Scientist: The binder covers a surface of strands, loops and a helical stretch on a Hedgehog/Intein (Hint) domain-containing protein from Gluconobacter.

The target sequence, possibly one domain of that protein, is: MAATTITVGDVVKWRGSLHVIAEIQSGNAALCPVFPTRTIRHRADILIEFPDTLHLGLVDGALIRCEPFVFHNACKLTKDGSLSPALLCRMRRAIEREMDARRVEAGVAKYLVR

The starting minibinder, 66 residues long, is: MAKSSWLRFSKPVKTKNGTYNIASLRLGDGAEVQLVDEDGRTLRRRLARDDREAKRIIERIARRLQ

Predicted starting complex, target first:
Amino acid sequence: MAATTITVGDVVKWRGSLHVIAEIQSGNAALCPVFPTRTIRHRADILIEFPDTLHLGLVDGALIRCEPFVFHNACKLTKDGSLSPALLCRMRRAIEREMDARRVEAGVAKYLVR
Amino acid sequence: MAKSSWLRFSKPVKTKNGTYNIASLRLGDGAEVQLVDEDGRTLRRRLARDDREAKRIIERIARRLQ
């Protein structure tokens, strides 16, 4: 049985929680957590909408928190599905927005932002 | 080459308490350095102005873990 290859846009499970792969390089993965709720609690949250909820088995609703963290052991991730191209695009844009916001906030917090 | 790459550096550090990952993600012209445990929890975040500062922060955290 051949090992399943994971790639950007795959939904993976790690220690009982779902994540989306935003990027993979050299055995490292940038992961965004998936929460099984429609309640937005973070500015980087994007809702997973129909029909993506159906395709991912998340019929009660879910969101992606587009706040990536780096996991060093990508080979231990198990694939549960994949995002549609449109949802992947939405996630990538949300990641860029959050990273840009953090960059601006860092400058303002230091009041040295020029 | 990939457009919009976020992953910059990653340094796993094996300790008596498990393996931690110290990594940086792109943040505009700078970076965000993260300390992540084996369970995927982010224990610490540090902002860096550029990749050079990010590398210094990564090495500092790595030394403190050992």
């Amino acid at each position: 049985m051949a090992a399943t290859t994971i790639t950007v846009g795959d939904v993976v499970k790690w220690r009982g929680s779902l994540h989306v792969i935003a990027e993979i390089q050299s055995g490292n993965a940038a992961l965004c957590p998936v929460f099984p709720t429609r309640t937005i609690r973070h500015r980087a949250d994007i809702l997973i909408e129909f029909p993506d909820t159906l395709h991912l088995g998340l019929v009660d609703g879910a969101l992606i928190r587009c706040e990536p963290f780096v996991f060093h052991n990508a080979c231990k991730l198990t694939k549960d599905g994949s995002l549609s191209p449109a949802l992947l695009c939405r996630m990538r844009r949300a990641i860029e927005r959050e990273m840009d916001a953090r960059r601006v906030e860092a400058g303002v917090a230091k009041y040295l932002v020029r | 080459m990939a457009k919009s790459s976020w992953l910059r550096f990653s340094k796993p550090v094996k300790t008596k308490n498990g393996t931690y990952n110290i990594a940086s993600l792109r943040l505009g012209d700078g970076a965000e350095v993260q300390l992540v445990d084996e369970d995927g929890r982010t224990l610490r975040r540090r902002l860096a102005r550029d990749d050079r500062e990010a590398k210094r922060i990564i090495e500092r955290i790595a030394r403190r873990l050992q």

How is a change judged?

Colleague: Against the parent, the best design so far. Every structure and verdict on binding here is computed, not measured.

Scientist: Round 1 changes the binder's R to K at position 26, E to I at 32 and E to R at 38. What happens?

Colleague: It ranks far lower. In the parent, strand residues R26 and E32 form salt bridges with target E96 and R102, respectively, while loop residue E38 grazes target W14 and R15. The variant cannot be placed reliably. Isoleucine cannot keep a salt bridge, which may contribute, but the changes aren't separated.

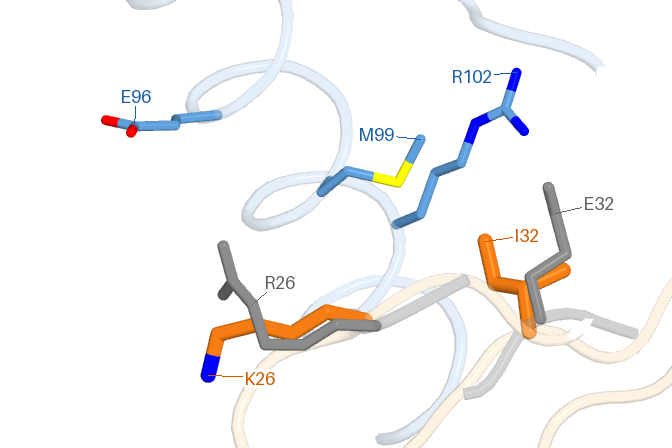
E to I at 32 and R to K at 26 with target E96, M99 and R102, showing old side chains in gray, new ones in orange and target residues in blue. Throughout, dashed lines are the polar contacts of just the one model drawn; the text goes by what most predictions agree on, which may be fewer bonds.

Scientist: What about N to R at position 21, alone?

Colleague: The modelled interaction gets much weaker. N21, on the binder's second strand, rests against target H72, and with arginine no convincing arrangement emerges. Perhaps the long, charged side chain fits poorly there.

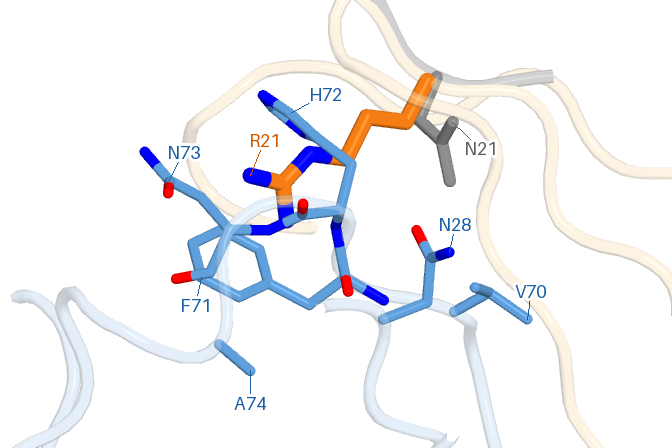
N to R at 21, overlaid on the parent's pose, with target V70, F71 and H72.

Scientist: Round 3 brings S to T at position 10, T to S at 19 and V to I at 36.

Colleague: That ranks far below the parent. Binder S10 hydrogen-bonds to target N28, while binder T19 and V36 lie against target H72 and F69. These strand changes are conservative, yet the placement becomes uncertain, and the contacts don't explain why.

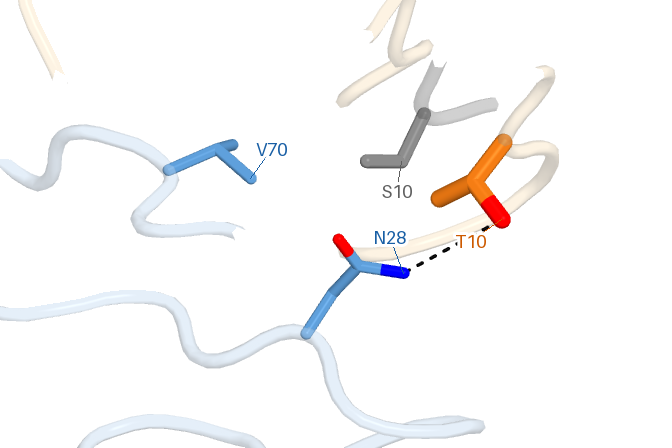
S to T at 10 with target N28 and V70.

Scientist: And F to Q at position 9?

Colleague: It ranks higher and becomes the parent. Neither side chain at this first-strand position touches the target consistently, so direct contacts don't account for the gain.

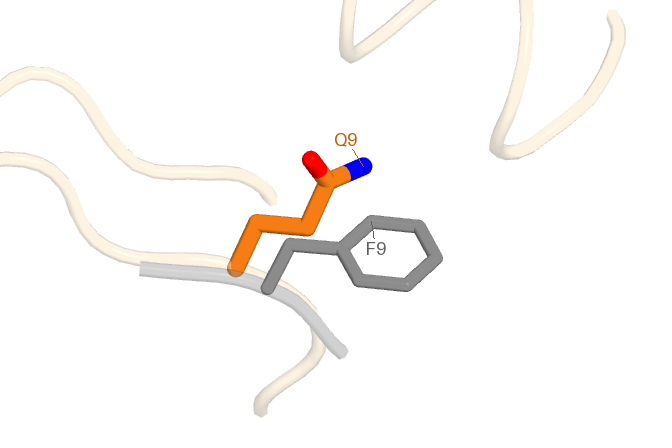
F to Q at 9, with no target residue near enough to draw.

Scientist: Round 5 combines V to I at position 36, G to L at 40 and T to I at 42.

Colleague: The modelled interaction gets weaker. Binder I36 keeps valine's contact with target F69 and adds V70. The two loop positions only brushed target F69 before. Now both press against it, and the leucine also reaches target W14, H19 and F71. Extra hydrophobic contact doesn't guarantee a better prediction, and the cause of the drop is unclear.

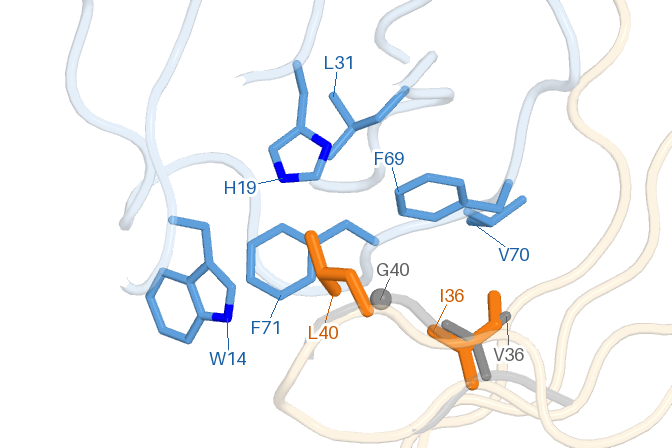
G to L at 40 and V to I at 36 with target W14, H19, F69, V70 and F71.

Scientist: How about S to K at position 5, L to R at 7 and P to S at 12?

Colleague: Together they rank much lower. The parent's S5 hydrogen-bonds to target E23, its L7 nestles among target residues including I24, A30 and V70, and its P12 meets target H72. The variant has no dependable pose. Putting a charge into leucine's partly nonpolar site is one plausible cause.

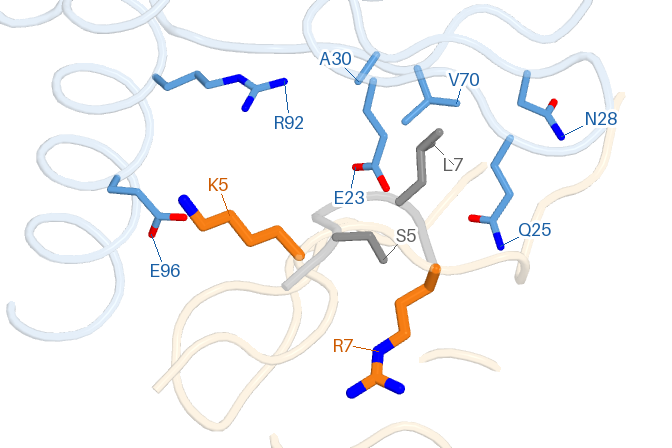
L to R at 7 and S to K at 5, overlaid on the parent's pose, with target E23, A30 and V70.

Scientist: Round 7 has S to P at position 10, P to V at 12 and T to D at 42.

Colleague: The modelled interaction is far weaker, with no trustworthy placement. Proline lacks the hydroxyl that serine offers target N28 and can distort a strand. The other changes alter residues beside target H72 and F69, so proline is only one suspect.

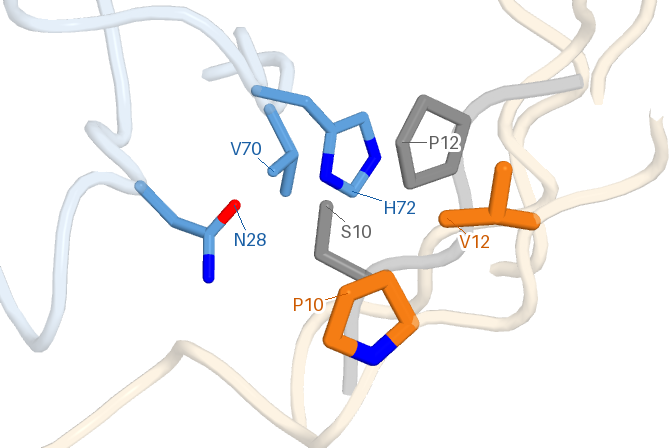
S to P at 10 and P to V at 12 with target N28, V70 and H72.

Scientist: What comes of S to D at position 10, R to H at 26 and E to S at 38?

Colleague: A much lower rank, and an unresolved pose. Besides its hydrogen bond to target N28, this parent has salt bridges from R26 to target E96 and from E38 to target R15. Mostly neutral histidine and uncharged serine would probably give up both bridges.

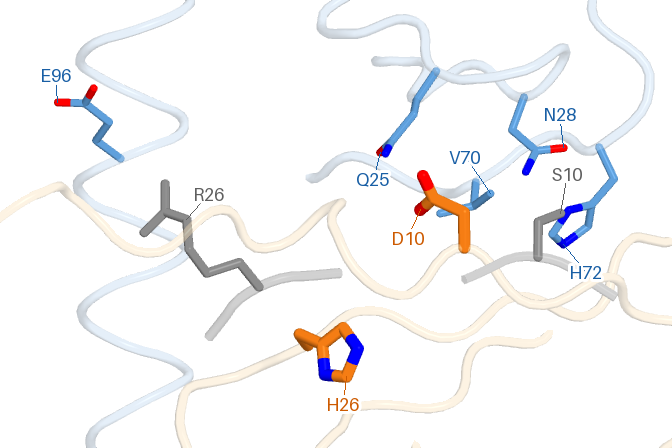
S to D at 10 and R to H at 26 with target N28 and E96.

Scientist: Round 9 uses S to W at position 10, P to T at 12 and V to I at 36.

Colleague: It ranks far lower. The original residues meet target N28, H72 and F69, respectively, but the new contacts can't be read with confidence. Tryptophan may be too bulky for serine's place, although smaller replacements there also appear in designs that fall sharply.

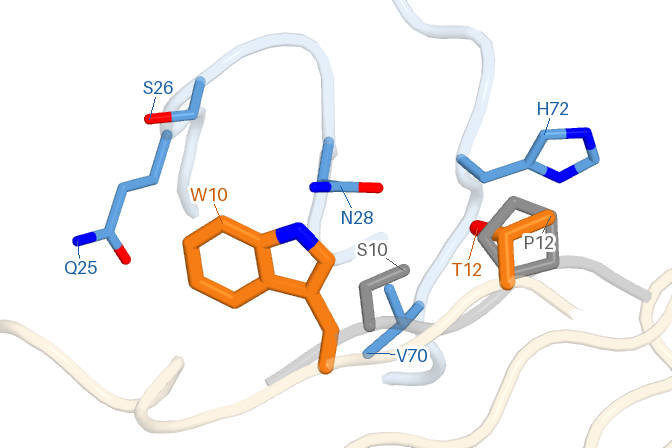
S to W at 10 and P to T at 12 with target Q25, N28 and H72.

Scientist: And S to N at position 10, N to Q at 21 and G to R at 40?

Colleague: The modelled interaction weakens greatly, leaving no credible pose. The parent's N21 touches target H72 and hydrogen-bonds to the backbone of target V70. Longer side chains might misalign that bond and the one from binder S10 to target N28, while arginine adds bulk near target F69.

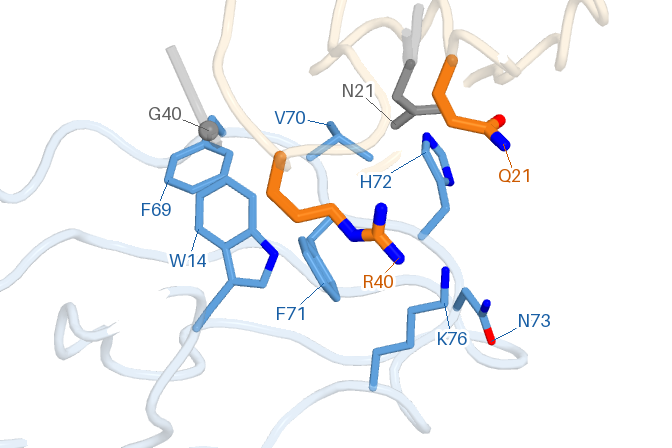
G to R at 40 and N to Q at 21 with target W14, F69, V70 and H72.

Scientist: Round 11 makes L to R at position 27, E to L at 32 and D to N at 39.

Colleague: This ranks far beneath the parent, and its placement is unreliable. Binder L27 lay against target M99, R102 and R103, while binder E32 and D39 paired with target R102 and R15. Removing two acids and adding a positive charge likely suits these arginines poorly.

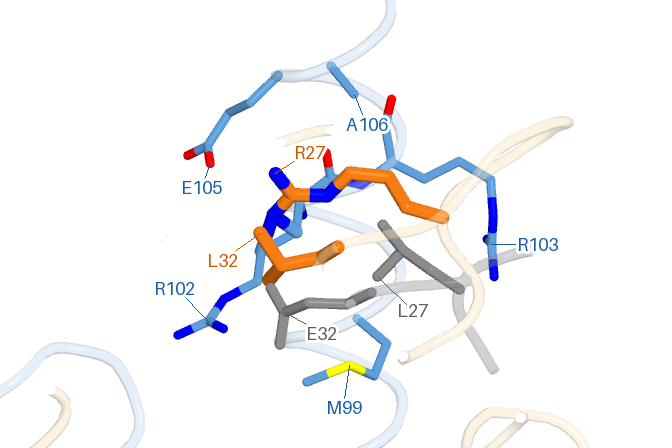
L to R at 27 and E to L at 32 with target M99, R102 and R103.

Scientist: What about R to I at position 8, D to S at 29 and L to S at 47?

Colleague: The modelled interaction gets stronger, and all three are carried forward. Binder R8 had no lasting contact, whereas I8 settles against target E23, N28, A30 and V70, with a backbone hydrogen bond to Q25. Loop position 29 newly touches target R103, and position 47, on the fourth strand, moves from target A106 to R102.

The pose also shifts. Binder W6 switches its backbone hydrogen bond from target E23 to Q25 and loses its bond to target E96, while binder S5 loses its bond to target E23. The isoleucine seems to take over the site binder L7 held, though no single change can be credited.

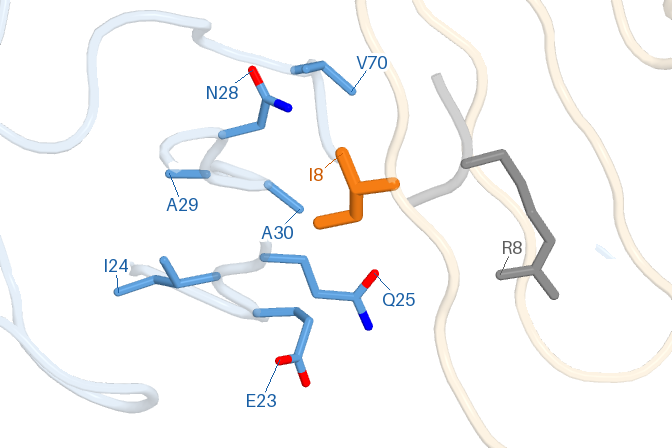
R to I at 8 with target E23, Q25, N28, A30 and V70.

Scientist: Round 13 has L to N at position 7, K to L at 11 and L to A at 27.

Colleague: It ranks higher, making it the new parent. Binder L7 was by now only skimming target Q25, and asparagine's amide hydrogen-bonds to it. Position 11 has no stable contact either way. Alanine at 27 keeps target M99 but gives up I95 and E96. Meanwhile, binder W6 rests against target E96 and regains that hydrogen bond, and binder I8 adds target A29. The smaller alanine may leave room for the tryptophan.

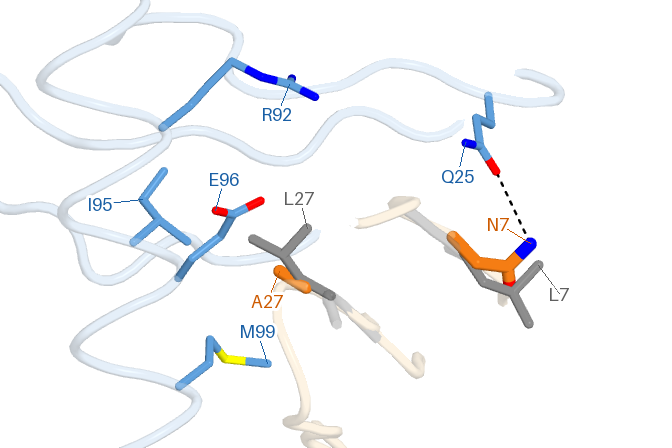
L to A at 27 and L to N at 7 with target Q25, I95, E96 and M99.

Scientist: How do N to F at position 7, N to D at 21 and Q to H at 34 fare?

Colleague: They weaken the modelled interaction. Phenylalanine loses the hydrogen bond to target Q25, while aspartate preserves the contacts with target H72. Binder Q34, on the third strand, bonded to the backbone of target P68 and V70 and lay against F69, but histidine hardly reaches them. Bonds from binder S4 to target E96 and binder S29 to target D100 also vanish. The missing hydrogen bonds probably matter.

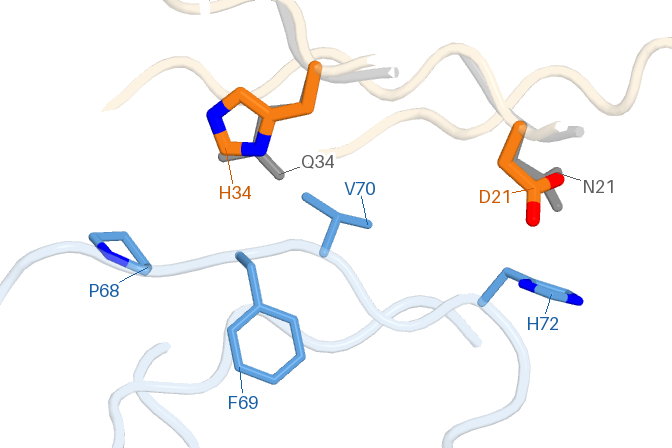
Q to H at 34 and N to D at 21 with target P68, F69, V70 and H72.

Scientist: Round 15 takes L to E at position 25, E to M at 32 and R to Q at 49.

Colleague: The design ranks much lower and has no well-defined pose. In the parent, L25 covers target P68, E32 meets target M99 and pairs with R102, and R49 contacts target R103 and G107. A charge against proline's nonpolar ring and a lost salt bridge could both hurt.

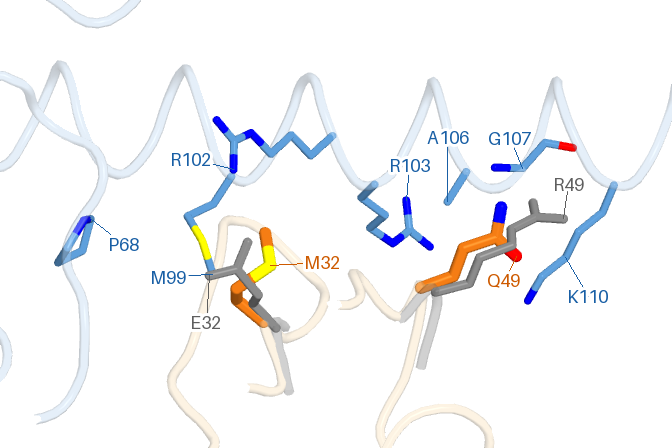
R to Q at 49 and E to M at 32, overlaid on the parent's pose, with target M99, R102, R103 and G107.

Scientist: And W to E at position 6, by itself?

Colleague: The modelled interaction becomes far weaker. This loop tryptophan lay against target A22, E23, R92, I95 and E96, with hydrogen bonds to Q25 and E96. Glutamate only touches target Q25. Binder N7 rearranges its contacts and binder L25 gains target A30, but binder S4 loses target E96. The large ring apparently links the target's strand and helix in a way a small acid cannot.

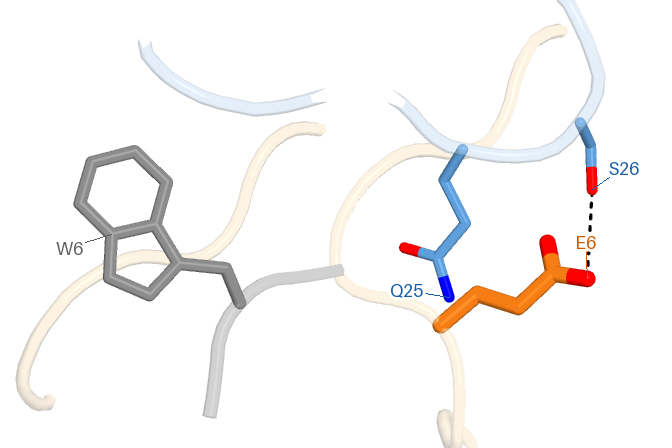
W to E at 6, with the parent overlaid on the new pose, beside target Q25 and S26.

Scientist: Round 17 combines S to P at position 10, A to K at 23 and D to N at 39.

Colleague: It ranks far lower, with no placement to trust. Binder S10 and D39 make only glancing contacts by now, while binder A23 sits against target V70. Lysine may crowd that nonpolar contact, or proline may disturb the first strand.

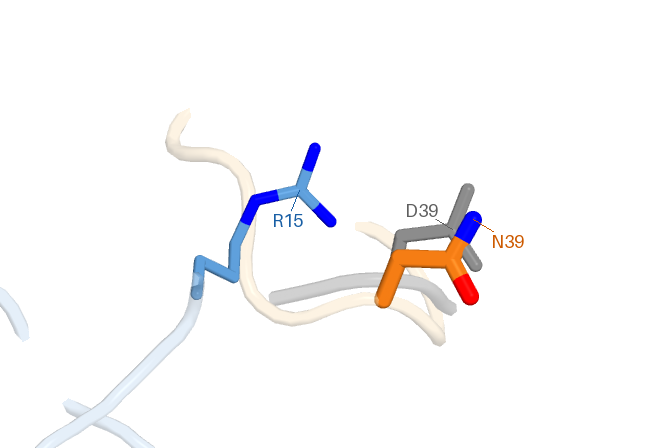
D to N at 39, overlaid on the parent's pose, with target R15.

Scientist: Which design is best overall?

Colleague: The one from round 13, which ranks far higher than the start and has a confidently predicted interface. It carries the changes from rounds 4, 12 and 13, giving the binder N7, I8, Q9, L11, A27, S29 and S47.

Its sequence is: MAKSSWNIQSLPVKTKNGTYNIASLRAGSGAEVQLVDEDGRTLRRRSARDDREAKRIIERIARRLQ

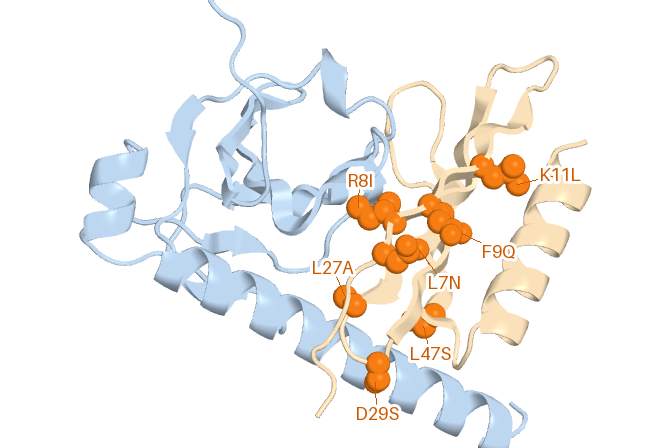
The whole final complex, with the target pale blue, the binder pale orange and side chains that differ from the start as orange spheres.

Scientist: So what does this target want from a binder?

Colleague: The predictions favor tryptophan at binder position 6, against target A22, R92, I95 and E96, and a branched hydrophobic residue against target A30 and V70, supplied here by I8. Glutamine is preferred to phenylalanine at 9, for unclear reasons. Binder amides make the hydrogen bonds: N7 to target Q25, N21 to target H72 and Q34 to the target backbone at P68 and V70. Nonpolar binder A23, L25 and A27 cover target V70, P68 and M99, while binder E32, R45 and E53 pair with target R102, E67 and K110.

Only positions 6, 9 and 21 are changed alone, so the rest is less certain. The predictions disfavor glutamate at 6 and arginine at 21 and, more tentatively, replacing binder S10 or E32, putting charges on nonpolar contacts, or adding hydrophobic bulk around target F69.